Reading a binder edit by edit: a designed miniprotein against a DUF1667 domain

The target is a DUF1667 domain-containing protein from Gudongella, and the sequence used may be just one domain of it. The binder is a 65-residue miniprotein that is changed by one or two edits per round, always starting from the best design so far, called the parent. The structures and the verdicts on binding are all computed, and nothing here was measured in a lab.

Target sequence: MNYLNVKCNICPVGCILEVDGSETDINVTGNRCGRGIDYARKLISEDSKILTGRCILLNGPMGRLPVVSSRPVPKDISDAVLEQIRNLRVDAPIEKGQILIGNIMGSGIDILAQRRVGRSSR
Starting binder sequence: GNRFDKYIPEIEEFVRNNYERYRMEDDELTAFRLAEKFLEYLGIDDDEFYFFAVDVILRVLKRMQ

Predicted structure:
């Protein structure tokens, strides 16, 4: 994540921050106190969202299977994560919460099936 | 407003006309299947629209009970 010219809203000083990195490996400049670093960490966390998407489902009652991330996914990897989901092929039956992709991109985040689906009899 | 709100009447009509054909063991799975069929009907391949349609369909299905 990279944020340029971000105004820190913690106090009236209003430091203009430059933020780079991730929630766990962050670099911040422009802050005058430690609260600016905390604000930047919160900004990265708030840009992270639970991702939903659909992968390809074989032998099920529908052609694609809705999936969800186990944790909020950082914005900077979200497009890559969604692309992996889109290209994933899974075979019914699937259990609710089944891990379809574990530790995606080394993030500690799993991609899970949203619902149980049975094998289609046709 | 959602930018897809204009599709709500069409989604509702689709549910009324297709519920019995595509119903599954619960409303959430039914909504997933109906939303997929609706996107196919319109020729749309957009997961944001898909999940919007799912939400609309779920509200319709709950009102039908």

The starting binder meets the target with its second and third helices and the loops beside them. The target's surface here mixes positive charge (R54, R64, R115, R116) with nonpolar residues (P61, M62, P66). The binder answers the charge with acids: E25, D26, E28, E36, D45 and D47 all form salt bridges with target arginines. Between them, binder L29, F32, Y50 and F51 supply nonpolar contact. The side chain of binder R33 also hydrogen-bonds to the backbone of target P61.

Round 1 makes the edit Y50→E. Y50 sits on the binder's third helix, against the target's R54 and P66. With two arginines close by, does an acid serve better than the aromatic ring?
Result: Y50→E is a far poorer predicted binder, and the parent stays. E50 does form salt bridges with target R54 and R64, but its contact with P66 is gone, and binder E36 loses its own salt bridge with R54. The new acid probably competes for an arginine that already had partners, while giving up nonpolar contact.

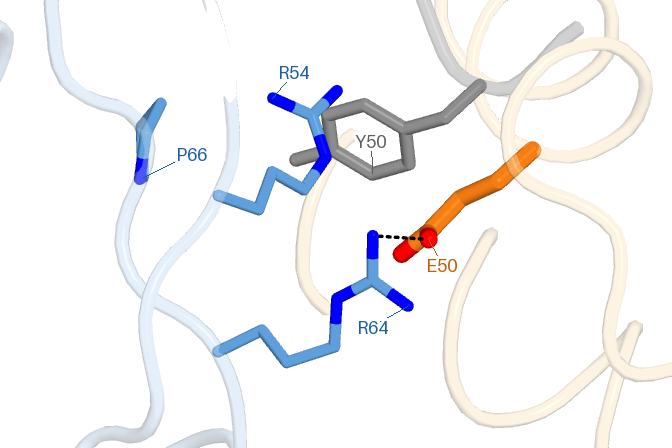
Close-up of Y50→E, with the old side chain in gray, the new one in orange and target residues R54, R64 and P66 in blue. Throughout, dashed lines are the polar contacts of just the one model drawn; the text goes by what most predictions agree on, which may be fewer bonds.

Round 2 turns to E28 at the start of the second helix, which packs against target R115 and forms a salt bridge with it. The edit is E28→R. What happens when the charge is reversed?
Result: the edit is expected to reduce affinity, so the parent is kept. R28 still lies against R115, but the two side chains now carry like charges. Repulsion in place of attraction is the likely reason.

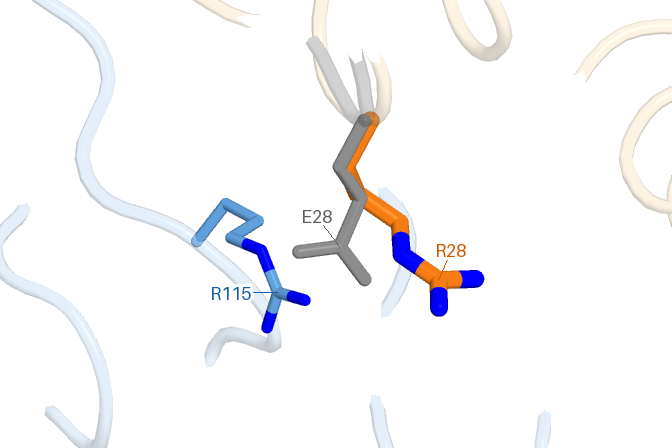
Close-up of E28→R beside target R115.

Round 3 makes the edit L29→E. L29 is the next residue along the second helix, and it packs on the same target R115. Could an acid here make more of that arginine?
Result: L29→E is a poorer predicted binder, and the parent is unchanged. E29 gains the salt bridge with R115, but the whole pose shifts. Binder E28 trades its salt bridge with R115 for one with target K96, and binder M24 loses its contact with P61. The gain in charge pairing seems to be offset by what the neighbors lose.

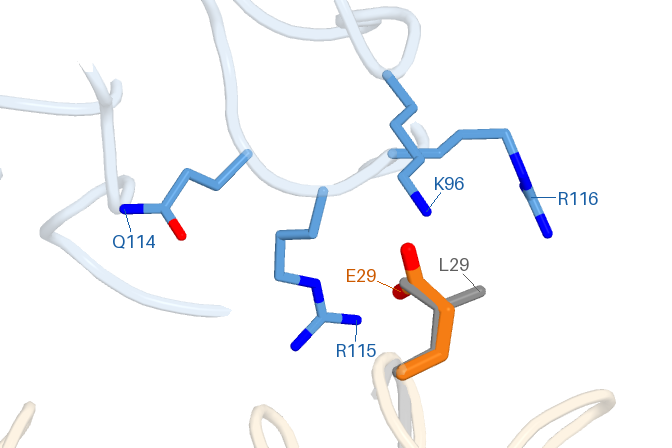
Close-up of L29→E, with the old binder laid onto the new pose and target residues K96, Q114, R115 and R116 shown.

Round 4 moves to R33, in the middle of the second helix, whose side chain hydrogen-bonds to the backbone of target P61. The edit is R33→W. Is a large aromatic ring a good exchange for that hydrogen bond?
Result: affinity is expected to be greatly reduced, and the parent stays. W33 packs on target M62, but the hydrogen bond to P61 is lost, and so is the salt bridge between binder E36 and target R54. The bulk of the ring may be disturbing its surroundings.

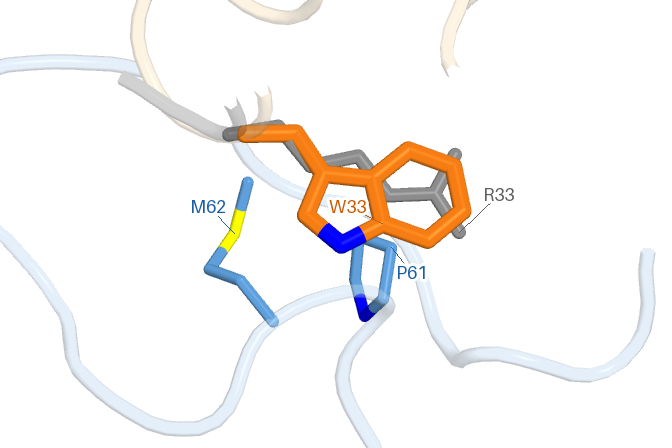
Close-up of R33→W near target residues P61 and M62.

Round 5 returns to position 50 with Y50→F, which removes only the hydroxyl group from the ring that rests on target R54 and P66. Does that hydroxyl matter?
Result: Y50→F is a better predicted binder and becomes the new parent. F50 packs on the same two target residues as before, so the contacts do not explain the gain. They show only that the ring keeps its place without the hydroxyl.

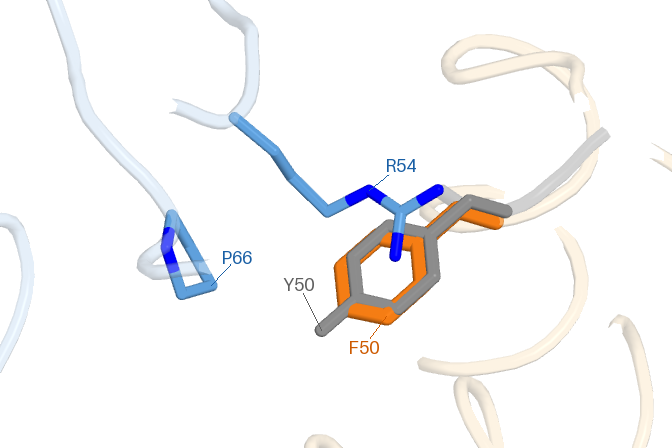
Close-up of Y50→F against target residues R54 and P66.

Round 6 tests R33→D. The parent still has R33, with its side-chain hydrogen bond to the backbone of P61. Can a short, negatively charged side chain take over?
Result: D33 is a far poorer predicted binder, and F50 remains the parent's only change from the start. The model no longer settles on a trustworthy placement for the complex, so there are no new contacts to read. One plausible reason is that a short acid cannot replace the longer arginine beside nonpolar P61 and M62.

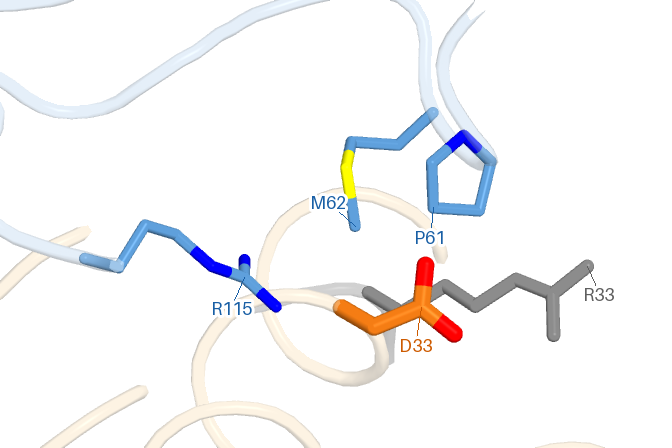
Close-up of R33→D with target residues P61, M62 and R115.

Round 7 joins two edits on the second helix, R33→K + E36→K. R33 has the hydrogen bond to P61. E36 does more: it forms a salt bridge with target R54, packs on M62, and its side chain hydrogen-bonds to the backbone of G63 and R64. How does the site take two lysines?
Result: the pair is expected to reduce affinity greatly, and the parent holds. Confidence in the predicted complex collapses. Placing positive charge near target arginines is a likely problem, but this round cannot say how much each edit contributes.

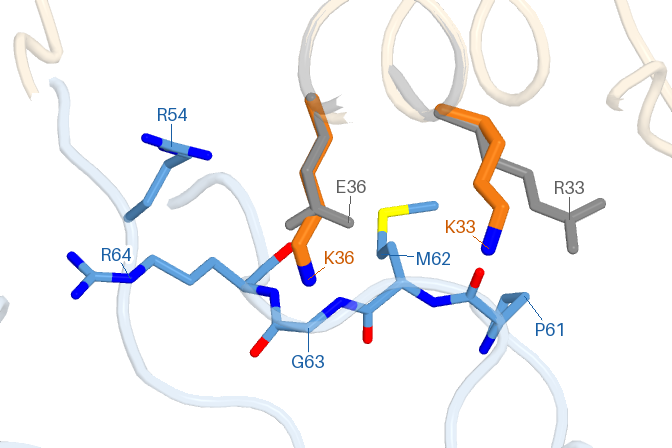
Close-up of E36→K + R33→K, with the variant laid onto the earlier design's pose and target residues R54, P61, M62, G63 and R64 shown.

Round 8 pairs F32→M + D45→E. F32, on the second helix, packs on target M62, P66 and R115. D45, in the loop before the third helix, forms a salt bridge with target R86 in the current parent. Both edits are conservative, so do they pass unnoticed?
Result: together they make a poorer predicted binder, and the parent is retained. M32 touches the same three target residues, and E45 keeps the salt bridge with R86. The listed contacts therefore do not explain the loss, nor do they show which edit is responsible.

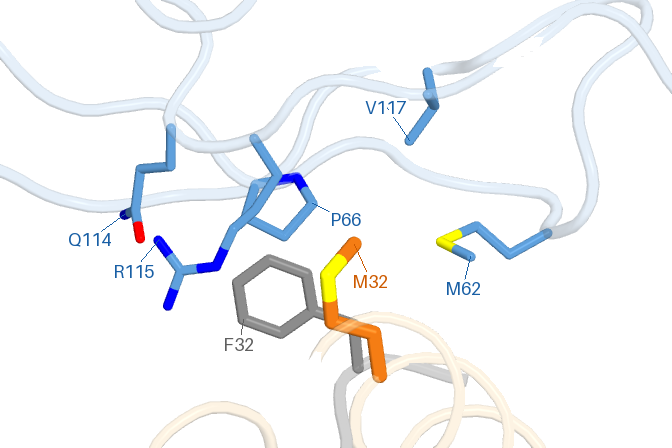
Close-up of F32→M with target residues M62, P66, Q114, R115 and V117.

Round 9 makes the edit E36→Y. The glutamate's salt bridge with R54, its packing on M62 and its hydrogen bonds to the backbone of G63 and R64 are all at stake. Can a larger, uncharged side chain do the same work?
Result: E36→Y is a far poorer predicted binder, so the parent does not change. The complex can no longer be modelled with confidence. Tyrosine has no negative charge to offer R54, which probably matters here.

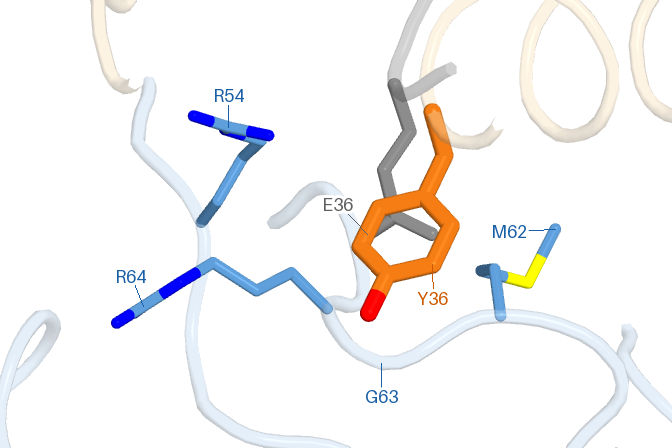
Close-up of E36→Y with target residues R54, M62, G63 and R64.

Round 10 comes back to R33 with R33→V, exchanging a long charged side chain for a small nonpolar one. The hydrogen bond to P61 must go. Is there anything to take its place?
Result: the edit is expected to enhance affinity, and V33 joins F50 in the new parent. V33 packs on target M62. Nearby, binder L29 now reaches P61 and M62, and binder D26 gains a salt bridge with R115, although M24 leaves P61. A small nonpolar side chain probably suits this patch without crowding it.

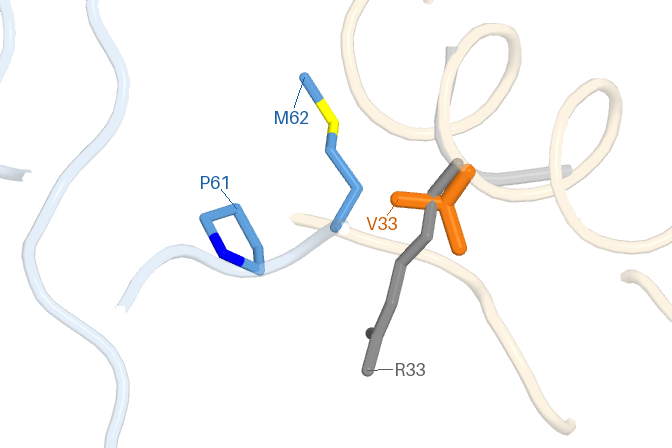
Close-up of R33→V near target residues P61 and M62.

Round 11 pairs F49→L + D55→P, both on the third helix. Neither F49 nor D55 has a steady contact with the target. Can edits at such positions alter the interface at all?
Result: the pair is a better predicted binder, and both edits are carried forward. P55 now packs on target Y3 and D20, while L49 still has no steady contact. Binder F32 and E28 also reach Y3, and F52 reaches M1. The added contact around Y3 may account for the gain, but the edits were made together and cannot be credited separately.

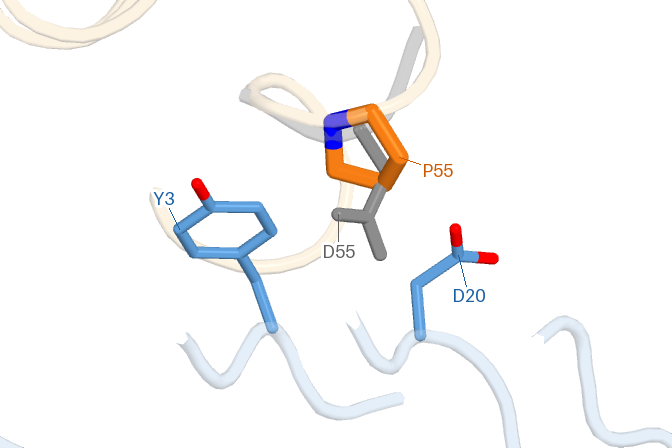
Close-up of D55→P, with the old binder laid onto the new pose and target residues Y3 and D20 shown.

Round 12 makes the edit F50→Y, putting the hydroxyl back on the ring that packs on target R54 and P66. Does it make a difference in the new parent?
Result: predicted affinity is essentially unchanged, and the parent keeps F50. Y50 packs on the same two residues. In this context the ring appears to matter more than the hydroxyl.

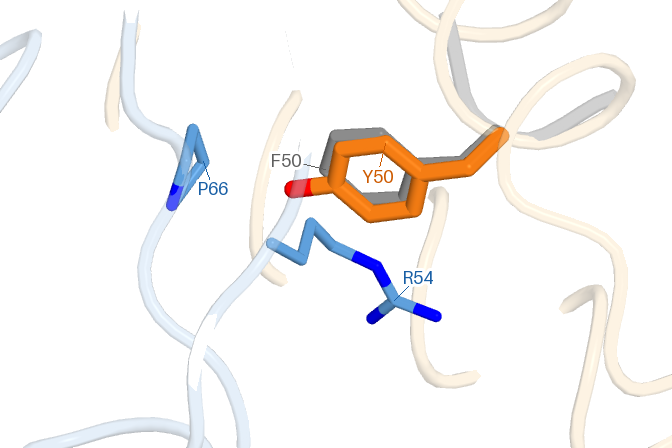
Close-up of F50→Y against target residues R54 and P66.

Round 13 makes the edit L29→G. In the current parent, L29 packs on target P61, M62 and R115. How much rests on this one side chain?
Result: L29→G is a far poorer predicted binder, and the parent stays. G29 has only slight contact with R115. Binder E28 also leaves R115 for K96, and binder F32 loses M62. Removing the side chain most likely leaves a gap in the nonpolar contact.

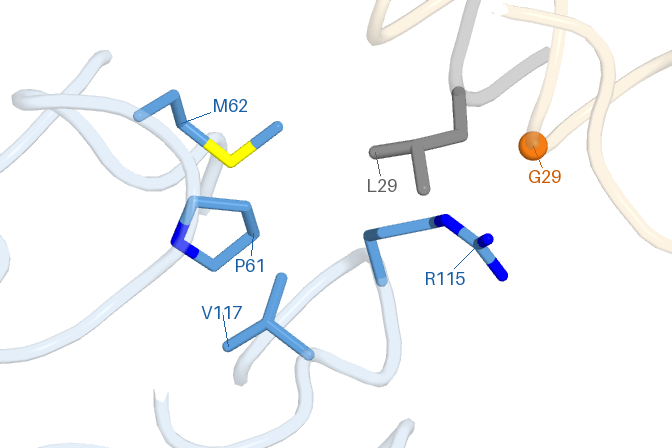
Close-up of L29→G with target residues P61, M62, R115 and V117.

Round 14 tests E36→K by itself. E36 still has its salt bridge with R54, its packing on M62 and its hydrogen bonds to the backbone of G63 and R64. Does the lysine matter when position 33 is left alone?
Result: affinity is expected to fall sharply, so the parent is kept. The predicted complex again loses its confident placement. Lysine brings positive charge towards R54, so repulsion is a reasonable inference. This edit alone is enough to upset the complex, which leaves the part played by R33→K in round 7 unknown.

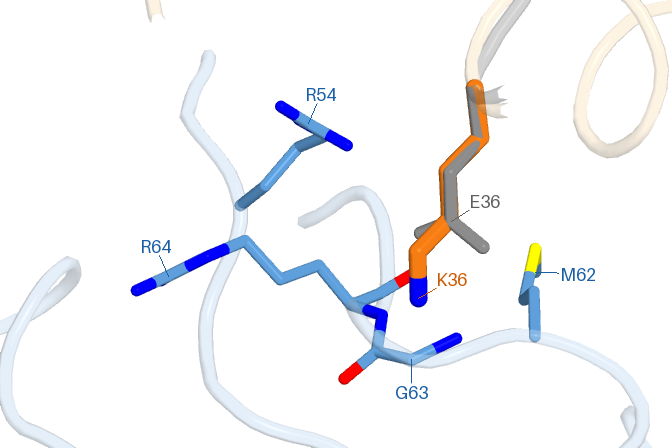
Close-up of E36→K, with the variant laid onto the earlier design's pose and target residues R54, M62, G63 and R64 shown.

Round 15 combines F32→A + V54→I. F32 now packs on target Y3, M62, P66 and R115, while V54, on the third helix, packs on Y3. What follows when one side chain shrinks and the other grows?
Result: the pair is a far poorer predicted binder, and the parent remains. A32 keeps only M62, and I54 has no steady contact. Binder E28 loses its hydrogen bond to Y3, and F52 loses M1. The loss of the large ring is a likely contributor, though the two edits are not separated.

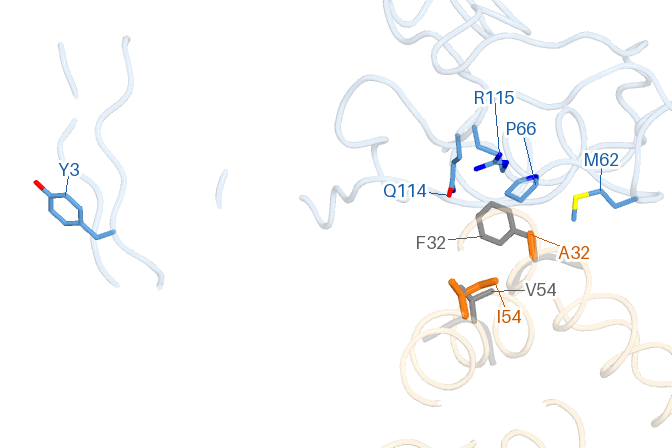
Close-up of F32→A + V54→I with target residues Y3, M62, P66, Q114 and R115.

Round 16 makes the edit E36→I, which keeps some bulk near target M62 but gives up the charge facing R54 and the hydrogen bonds to the backbone of G63 and R64. Is nonpolar packing enough at this position?
Result: E36→I is expected to reduce affinity greatly, and the parent stands. No reliable arrangement of the complex is predicted. Isoleucine can neither pair with an arginine nor form side-chain hydrogen bonds, which probably explains the loss.

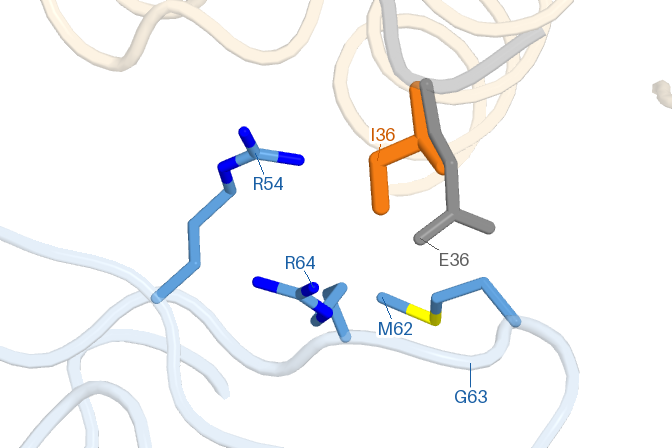
Close-up of E36→I with target residues R54, M62, G63 and R64.

Round 17 makes the edit L58→Q. L58 lies further along the third helix and packs on target Y3. Does it matter if this side chain becomes polar?
Result: the variant is level with the parent as a predicted binder, so the parent is kept. Q58 has little contact with Y3. This suggests that the leucine's contact adds little to the predicted binding.

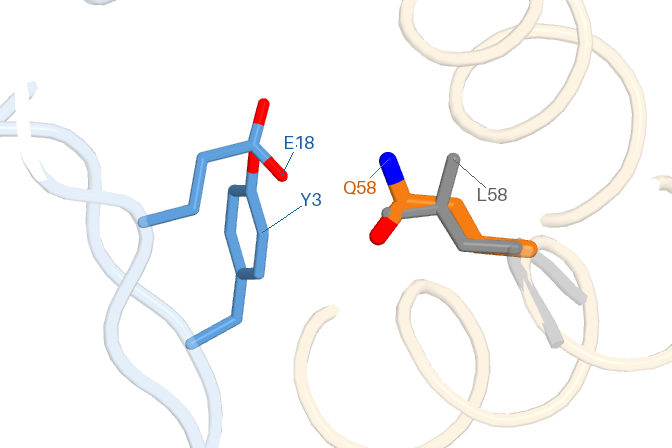
Close-up of L58→Q with target residues Y3 and E18.

The best design overall is the parent set in round 11, which carries R33→V, F49→L, Y50→F and D55→P. It is a far better predicted binder than the starting design.

Final binder sequence: GNRFDKYIPEIEEFVRNNYERYRMEDDELTAFVLAEKFLEYLGIDDDELFFFAVPVILRVLKRMQ

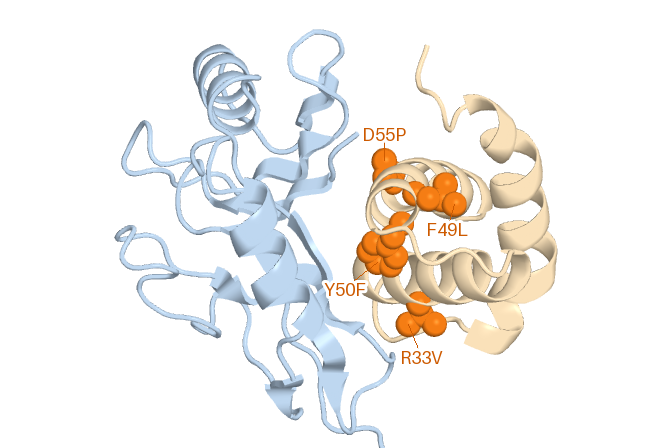
The whole final complex, with the target in pale blue, the binder in pale orange and the side chains that differ from the start as orange spheres.

What does this target want from a binder? The predictions favor acids facing its arginines, with nonpolar side chains filling the space between them. Position 36 is the most demanding: glutamate pairs with R54 and hydrogen-bonds to the backbone of G63 and R64, and lysine, tyrosine and isoleucine all fail there in the model. At position 28, an acid facing R115 is preferred to arginine. Acids are not welcome everywhere, though, since glutamate is predicted to do worse at positions 29 and 50 even where it gains salt bridges.

Position 29 favors leucine over glutamate or glycine. Position 33 favors small, nonpolar valine over arginine, tryptophan or aspartate, while lysine was tried there only alongside a damaging edit. Position 50 wants an aromatic ring on R54 and P66. Phenylalanine came out ahead of tyrosine in one parent and level with it in a later one, so the preference between them is weak. Position 32 probably wants its phenylalanine, but both replacements were tested together with another edit.

On the third helix, the predictions favor L49 and P55 as a pair, with P55 adding contact at Y3 and D20. Position 58 seems tolerant, accepting leucine or glutamine. What to avoid, on these predictions, is positive charge at positions 28 and 36, loss of the side chain at 29, and a bulky ring or an acid at 33.